The starting design was a 69-residue minibinder modelled against the UPF0301 protein CHR90_04150 from Elstera, or possibly one domain of it.

Target sequence: MSESQYLTGQFLIAMPQLTEKPFARSLIYLCAHNADGAMGLIVNQRAGTMKFQDVFSQLEVEAAADIGDARVHFGGPVEPRRGFVLHSTDRLEESSMIVAEDVALTSTIDILRAIAEGQGPRRAMLALGYAGWSAGQLDKEIQSNSWLSVEPDDALLFDADLDTKWHRAIAKLGVDITMLSSEAGHA

Starting binder sequence: QSYYEEFFEFVEEFLDYLENGGEEESEEVAEIFFIIMYFLGEIDKSELSEEEQEKVKDYKRRILELMFQ

Predicted structure:
């Protein structure tokens, strides 16, 4: 806190004055934040009309409809074809990175095959691309009030209702979104 | 008889480009990549020769390796 405060495993909420696409009204799950920089995934935007079944067709595996119909997320503008799976820790792969007690990040094919076959993890989302910050950059953006942080919860993180996530994350702070309007939220 | 031939030639060239250091972080290249992925998934295998089925299988594997390495 006093010398350095890293926010790995927290939500970052885009403040109203942050109007640059794709970050306007974004909610980001921060997968890594340290002296070398930060990496996170947007968790409230869709990657076009893409569904898990479009990716699973490349595995030549037929997924159950409730799994295959899940939407693929737009994770951010960096490396936009790279896939990242945020998921519950009830299933881990050798290469999985533990981000928080109940959240892991995996980017290998094996986790996708497990998901398609109904073998866990219990909760998962697939994001394409990521948001990246160079050393110290996220810290400066937080100090300039571009982002607020909040403790996530699994229901909000993995919920399929993407359109309400930003508002629901703000609500966790106890802030009325209308109070971030023209007199408080000028960008 | 060459219904898929030109498409497969394009796919081969594009994947080879990405695999051999075609560093593109551009939104346009990613869009093309996912369009190819979509079309490969839509091909009816019954319309393909044995050789073409093996090509599609190879392309699908390479797409996944480009996404999840």
């Amino acid at each position: 806190m006093s010398e350095s405060q890293y926010l790995t495993g927290q939500f970052l909420i885009a403040m109203p004055q942050l109007t640059e696409k794709p970050f306007a009204r974004s909610l980001i799950y921060l997968c890594a934040h340290n002296a070398d920089g930060a990496m996170g995934l947007i968790v409230n935007q869709r990657a076009g009309t893409m569904k898990f079944q479009d990716v699973f067709s490349q595995l030549e595996v037929e997924a159950a409809a409730d799994i295959g119909d899940a939407r693929v997320h737009f994770g951010g503008p960096v490396e936009p074809r790279r896939g990242f799976v945020l998921h519950s820790t009830d299933r881990l792969e050798e290469s999985s990175m533990i981000v928080a007690e109940d959240v892991a990040l995996t980017s290998t094919i094996d986790i996708l095959r497990a998901i398609a076959e109904g073998q866990g993890p219990r909760r998962a989302m697939l994001a394409l691309g990521y948001a990246g910050w160079s050393a110290g950059q996220l810290d400066k953006e937080i100090q300039s009030n571009s982002w607020l942080s909040v403790e996530p919860d699994d229901a909000l993180l993995f919920d399929a209702d993407l359109d309400t996530k930003w508002h629901r994350a703000i609500a966790k702070l106890g802030v009325d979104i209308t109070m971030l309007s023209s007199e408080a939220g000028h960008a | 008889q060459s219904y898929y031939e030109e498409f497969f030639e394009f796919v081969e060239e594009f994947l080879d480009y990405l695999e051999n250091g075609g560093e593109e972080e551009s939104e346009e290249v990613a869009e093309i990549f996912f369009i190819i992925m979509y079309f490969l998934g839509e091909i009816d295998k019954s319309e393909l020769s044995e050789e073409e089925q093996e090509k599609v299988k190879d392309y699908k594997r390479r797409i996944l390796e480009l996404m999840f390495q």

The binder sat mainly on its second and third helices. From helix 2, A30 and F33 lay against target P80 and R81, while F34 and M37 shared target M50. From helix 3, K60 and L64 met the target's stretch from S57 to E60. Near the binder's C terminus, M67 made a backbone hydrogen bond with target G83, and F68 covered a largely hydrophobic patch around target I109 and L112.

All structures and binding outcomes here were computed, and none was tested by experiment. Each design was made from, and compared with, the best one so far, called the reference.

## Design 1: E25R/L64S

Put simply, E25R/L64S was predicted to make the binder stick to the target much less tightly. L64 in helix 3 had rested against target Q58, L59 and I109, which the small, polar serine only grazed. In the binder's loop, R25 lost the contact that E25 had with target E79, despite their opposite charges. Stripping a hydrophobic contact was a plausible cost, though the mutations were not tested separately. Neither was kept.

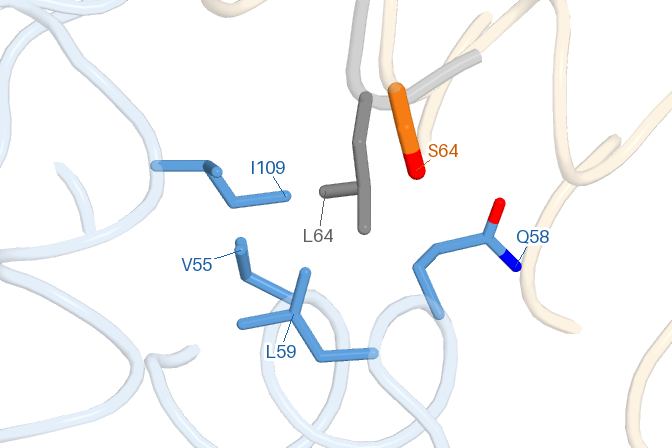
L64S beside target V55, Q58, L59 and I109, with the old side chain in gray, the new one in orange and target residues in blue. Only one of the repeated predictions is pictured each time, with dashes for its possible hydrogen bonds; the description keeps to bonds found in a majority of the models.

## Design 2: A30R/K57R/K60L

The A30R/K57R/K60L variant, set against the reference, was a far weaker predicted binder. It could not be placed reliably, so only the old contacts offered clues. Binder A30 had sat against target P80, perhaps leaving little room for arginine. Binder K60 had hydrogen-bonded to the backbone of target S57, which a leucine side chain cannot do, while binder K57 had hardly reached target E60. The reference stood.

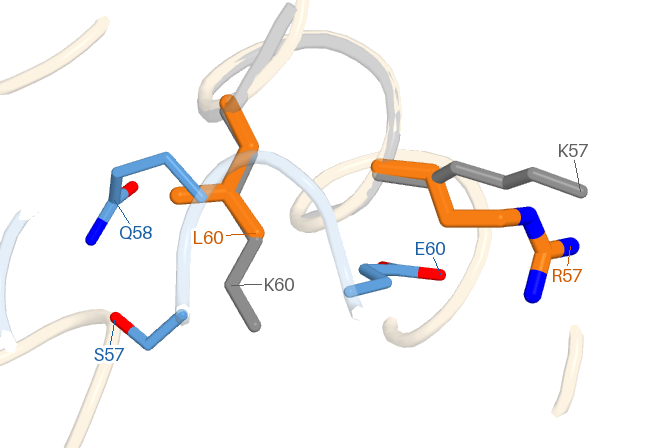
K60L and K57R, overlaid on the reference pose, with target S57, Q58 and E60.

## Design 3: F34L/K60A

F34L/K60A was computed to be strongly destabilizing for binding. In helix 2, leucine kept the phenylalanine's contacts with target M50 and L128 and traded target R81 for A47. Binder A60 still touched target Q58 but lost the hydrogen bond to target S57. The salt bridge to target E60 passed from binder K45 to binder K57. Shrinking both side chains probably left the interface less well filled, and the pair was dropped.

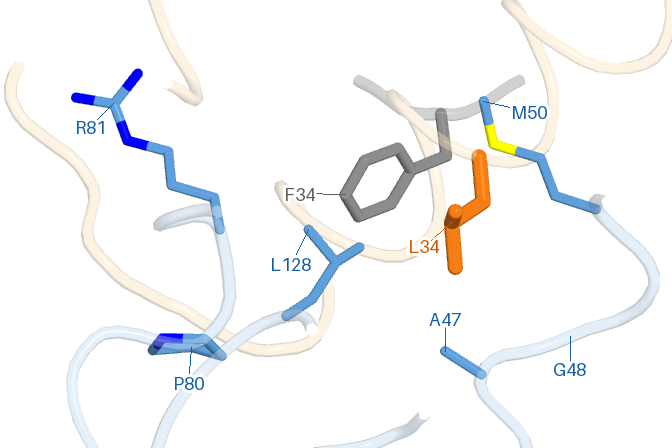
F34L among target A47, G48, M50, P80, R81 and L128.

## Design 4: A30R/M67S

The modelled effect of A30R/M67S on binding was severely detrimental, and no dependable pose emerged. Arginine may again have crowded target P80. Binder M67 had bonded to target G83 through its backbone, which serine could also do, so that contact did not explain the result. Neither mutation was retained.

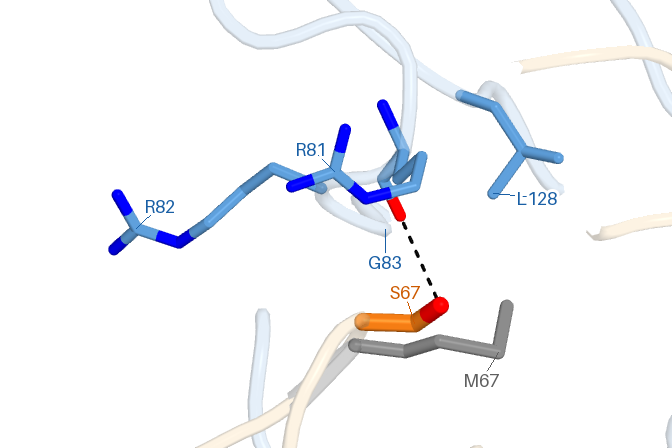
M67S near target R81, R82, G83 and L128.

## Design 5: A30D/K45L/L66F

A30D/K45L/L66F gave a badly impaired binder in the prediction, with no settled position on the target. Aspartate put a charge where binder A30 had met the nonpolar ring of target P80. K45L removed the charge needed for the salt bridge with target E60, and L66F added bulk where helix 3 met target R81. Any of these could have contributed, and the reference was unchanged.

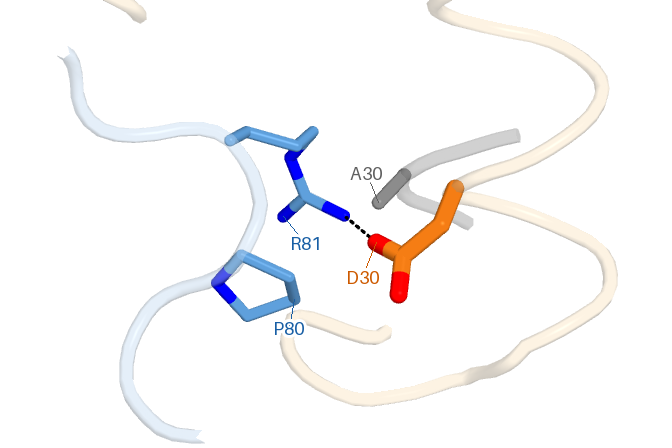
A30D beside target P80 and R81.

## Design 6: I63Q/M67P

In short, I63Q/M67P was expected to make the binder hold the target far more loosely, and its placement was uncertain. Binder I63 had only brushed target Q58. Proline lacks a backbone NH and tends to distort helices, so it may have disturbed the end of helix 3, where M67 had paired with target G83. Both mutations were discarded.

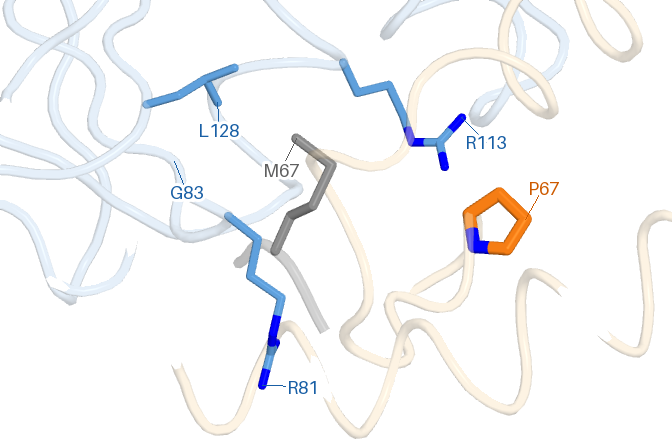
M67P, overlaid on the reference pose, with target R81, G83, R113 and L128.

## Design 7: Y38V/L66D/F68L

Against the reference, Y38V/L66D/F68L was a stronger predicted binder. Binder L66 had leaned on target R81 and bonded to it through the backbone, whereas D66 formed a salt bridge with it. L68 kept target G83, S107, I109 and L112 but gave up T108 and L126, and neighbouring binder Q69 gained a backbone hydrogen bond with target I109. In helix 2, V38 settled against target D54, which the tyrosine had scarcely reached.

Charge pairing and a better-seated tail were plausible reasons, though no mutation could be credited alone. This design became the reference.

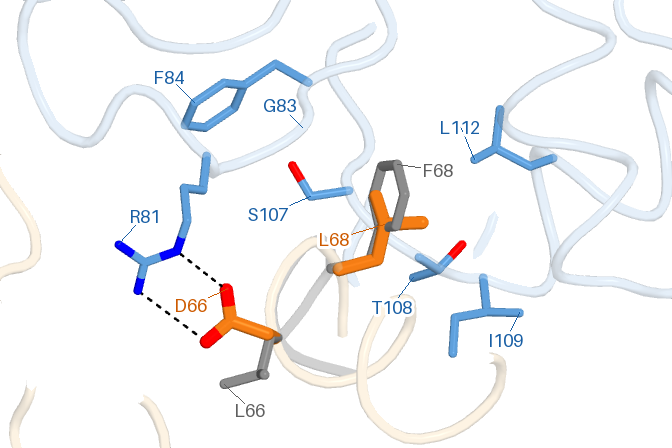
F68L and L66D with target R81, G83, F84, S107, T108, I109 and L112.

## Design 8: E23Y/E24M/L64F

E23Y/E24M/L64F was predicted to destabilize binding greatly, leaving no trustworthy pose. Binder loop residues E23 and E24 had made little contact with the target. L64 had fitted against target Q58, L59 and I109, where a rigid ring may have been too large. Together with the serine in design 1, this suggested a site suited to a medium-sized aliphatic residue. Nothing was carried forward.

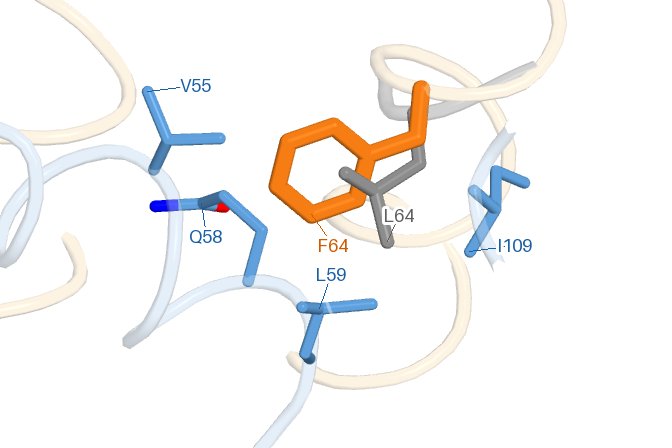
L64F, overlaid on the reference pose, with target V55, Q58, L59 and I109.

## Design 9: E25P/F33Y/M37Y

The effect of E25P/F33Y/M37Y on computed binding was highly unfavorable, and the binder found no reliable placement. Proline could not reproduce the hydrogen bond from binder E25 to the backbone of target E79. F33Y added a hydroxyl beside target R81, and M37Y put a bulky ring where a flexible chain had met target M50 and Q58. Crowding there was one possible cause. Design 7 remained the reference.

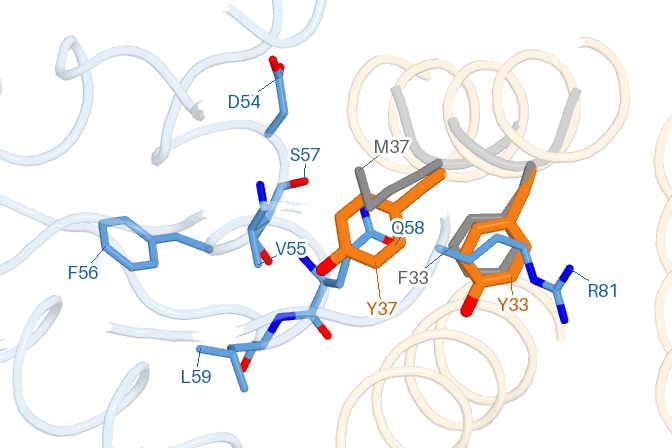
M37Y and F33Y, overlaid on the reference pose, with target D54 through L59 and R81.

## Design 10: E24W/G41S/L68Q

For E24W/G41S/L68Q, the prediction was a much poorer binder with an unresolved pose. Binder E24 had been at the fringe of target R81, and binder G41 at the fringe of target S57 and Q58. L68 had been more deeply involved, and a polar amide probably suited target I109 and L112 less well than leucine. The mutations were set aside.

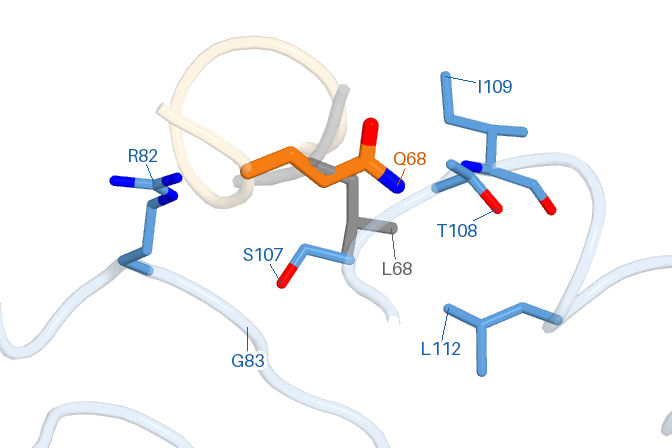
L68Q, overlaid on the reference pose, with target R82, G83, S107, T108, I109 and L112.

## Design 11: E24D/L68A

Put simply, E24D/L68A made the modelled binder stick far less tightly, with no credible pose. E24D only shortened a peripheral acidic side chain. The likelier cause was L68A, since a methyl group could cover little of the patch around target I109 and L112 that leucine had occupied. The reference was kept.

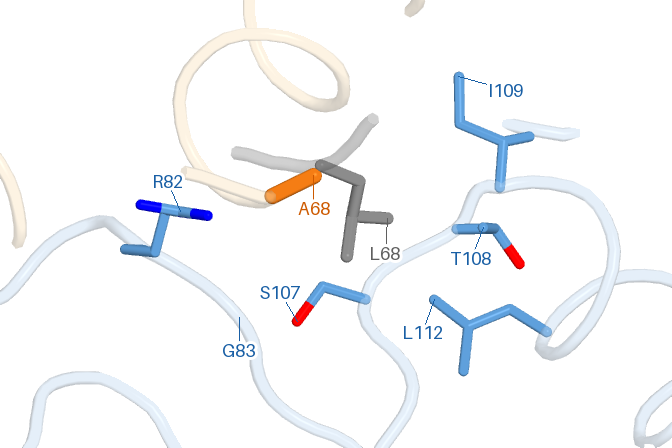
L68A, overlaid on the reference pose, with target R82, G83, S107, T108, I109 and L112.

## Design 12: D66I/L68F/Q69N

The D66I/L68F/Q69N variant was predicted to bind much more weakly than the reference. Binder I66 touched target R81 but could not form the salt bridge. F68 regained target T108 and L126, yet binder N69 lost the backbone hydrogen bonds that Q69 had made with target S107 and I109. The ring's wider reach apparently did not make up for the lost polar interactions, and the design was dropped.

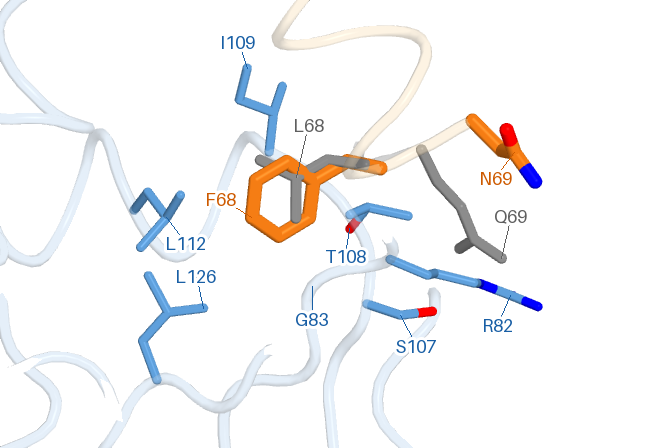
L68F and Q69N with target R82, G83, S107, T108, I109, L112 and L126.

## Design 13: E23L/E25R/F34Y

E23L/E25R/F34Y was modelled as heavily destabilizing for binding and yielded no convincing pose. Binder E23 had lacked a stable contact, E25 had hydrogen-bonded to the backbone of target E79, and F34 had lain against target M50 and L128. Tyrosine preserved that ring, whereas the loop lost two negative charges and gained a positive one, perhaps a poor match near target R81. The reference did not change.

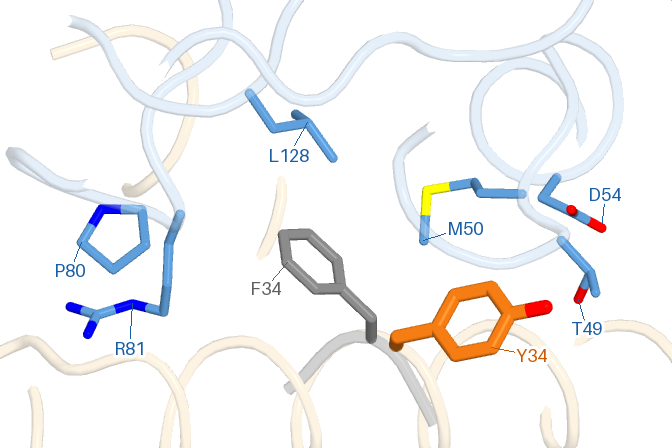
F34Y, overlaid on the reference pose, with target T49, M50, D54, P80, R81 and L128.

## Design 14: F34Y/K60R

The predicted effect of F34Y/K60R on binding was favorable. Binder Y34 kept target M50 and L128, added target A47, and hydrogen-bonded to the backbone of target P80, something the phenylalanine side chain could not do. Binder R60 retained the lysine's hydrogen bond to target S57 and added a salt bridge with target E60.

Both mutations thus added polar interactions while preserving the packing. The result also suggested that the loop mutations, rather than tyrosine, had caused the trouble in design 13. This became the new reference.

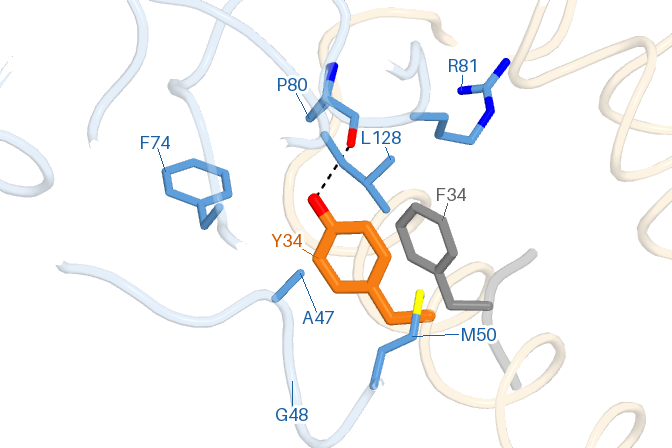
F34Y among target A47, G48, M50, F74, P80, R81 and L128.

## Design 15: E25D/E27M/M37V

E25D/E27M/M37V came out as an improved binder in the modelling. At the start of helix 2, E27 had made no lasting contact, whereas M27 reached target F74 and P80. Binder D25 kept the hydrogen bond to the backbone of target E79. The compact V37 held on to target M50 and Q58 and exchanged target V55 for D54, while binder M67 picked up target V55.

Added hydrophobic contact may have outweighed the loss of binder R60's hydrogen bond to target S57. All three mutations entered the reference.

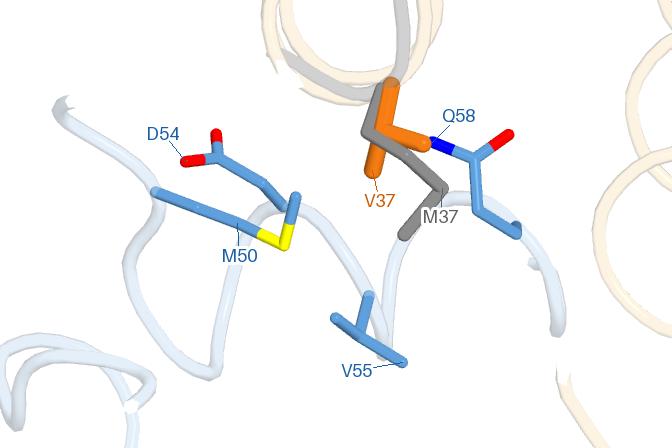
M37V with target M50, D54, V55 and Q58.

## Design 16: S26Y/A30K/M67D

In short, S26Y/A30K/M67D was predicted to loosen the binder's hold greatly, and no pose could be trusted. Binder S26 had been at the edge of target P80. Lysine, like arginine and aspartate before it, replaced binder A30 with a larger, charged residue beside that proline. Aspartate was also a poor chemical match for target V55 and L128, which binder M67 had covered. None of the three was kept.

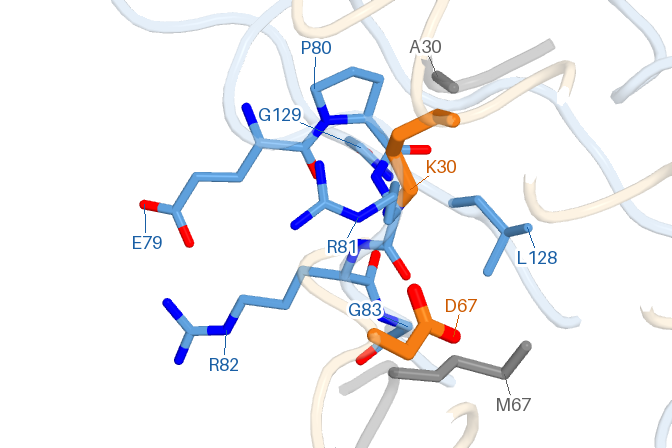
M67D and A30K, overlaid on the reference pose, with target E79 through G83, L128 and G129.

## Overall best design

Design 15 was the best overall, differing from the start by E25D/E27M/F34Y/M37V/Y38V/K60R/L66D/F68L. Its interface was modelled with confidence, and its predicted binding was far better than that of the starting design.

Final binder sequence: QSYYEEFFEFVEEFLDYLENGGEEDSMEVAEIFYIIVVFLGEIDKSELSEEEQEKVKDYRRRILEDMLQ

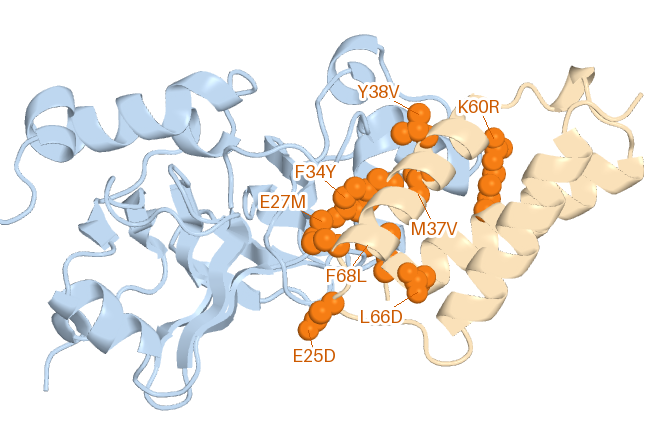
The final complex, with the target in pale blue, the binder in pale orange and the side chains that differ from the start as orange spheres.

## What the target wants

Because every design changed several residues, these preferences were inferred from combinations. Along binder helix 2, the predictions favored methionine at 27 against target F74 and P80, a small alanine at 30, and phenylalanine at 33 against target R81. They favored tyrosine at 34, covering target M50 and L128 while bonding to the P80 backbone, and compact valines at 37 and 38 over target M50 and D54.

In helix 3 and the tail, they favored leucine at 64 and 68 around target I109 and methionine at 67, with the backbone of binder 67 and 69 paired to target G83, S107 and I109. The favored charges were binder K45 and R60 facing target E60, binder D66 facing target R81, and an acidic residue at binder 25 by the backbone of target E79.

The predictions argued against large or charged residues at binder 30, arginine or proline at 25, and rings at 37 or 64. They also disfavored losing the charges at binder 45, 60 or 66, putting proline at 67, and placing small or polar side chains at 64, 67 or 68.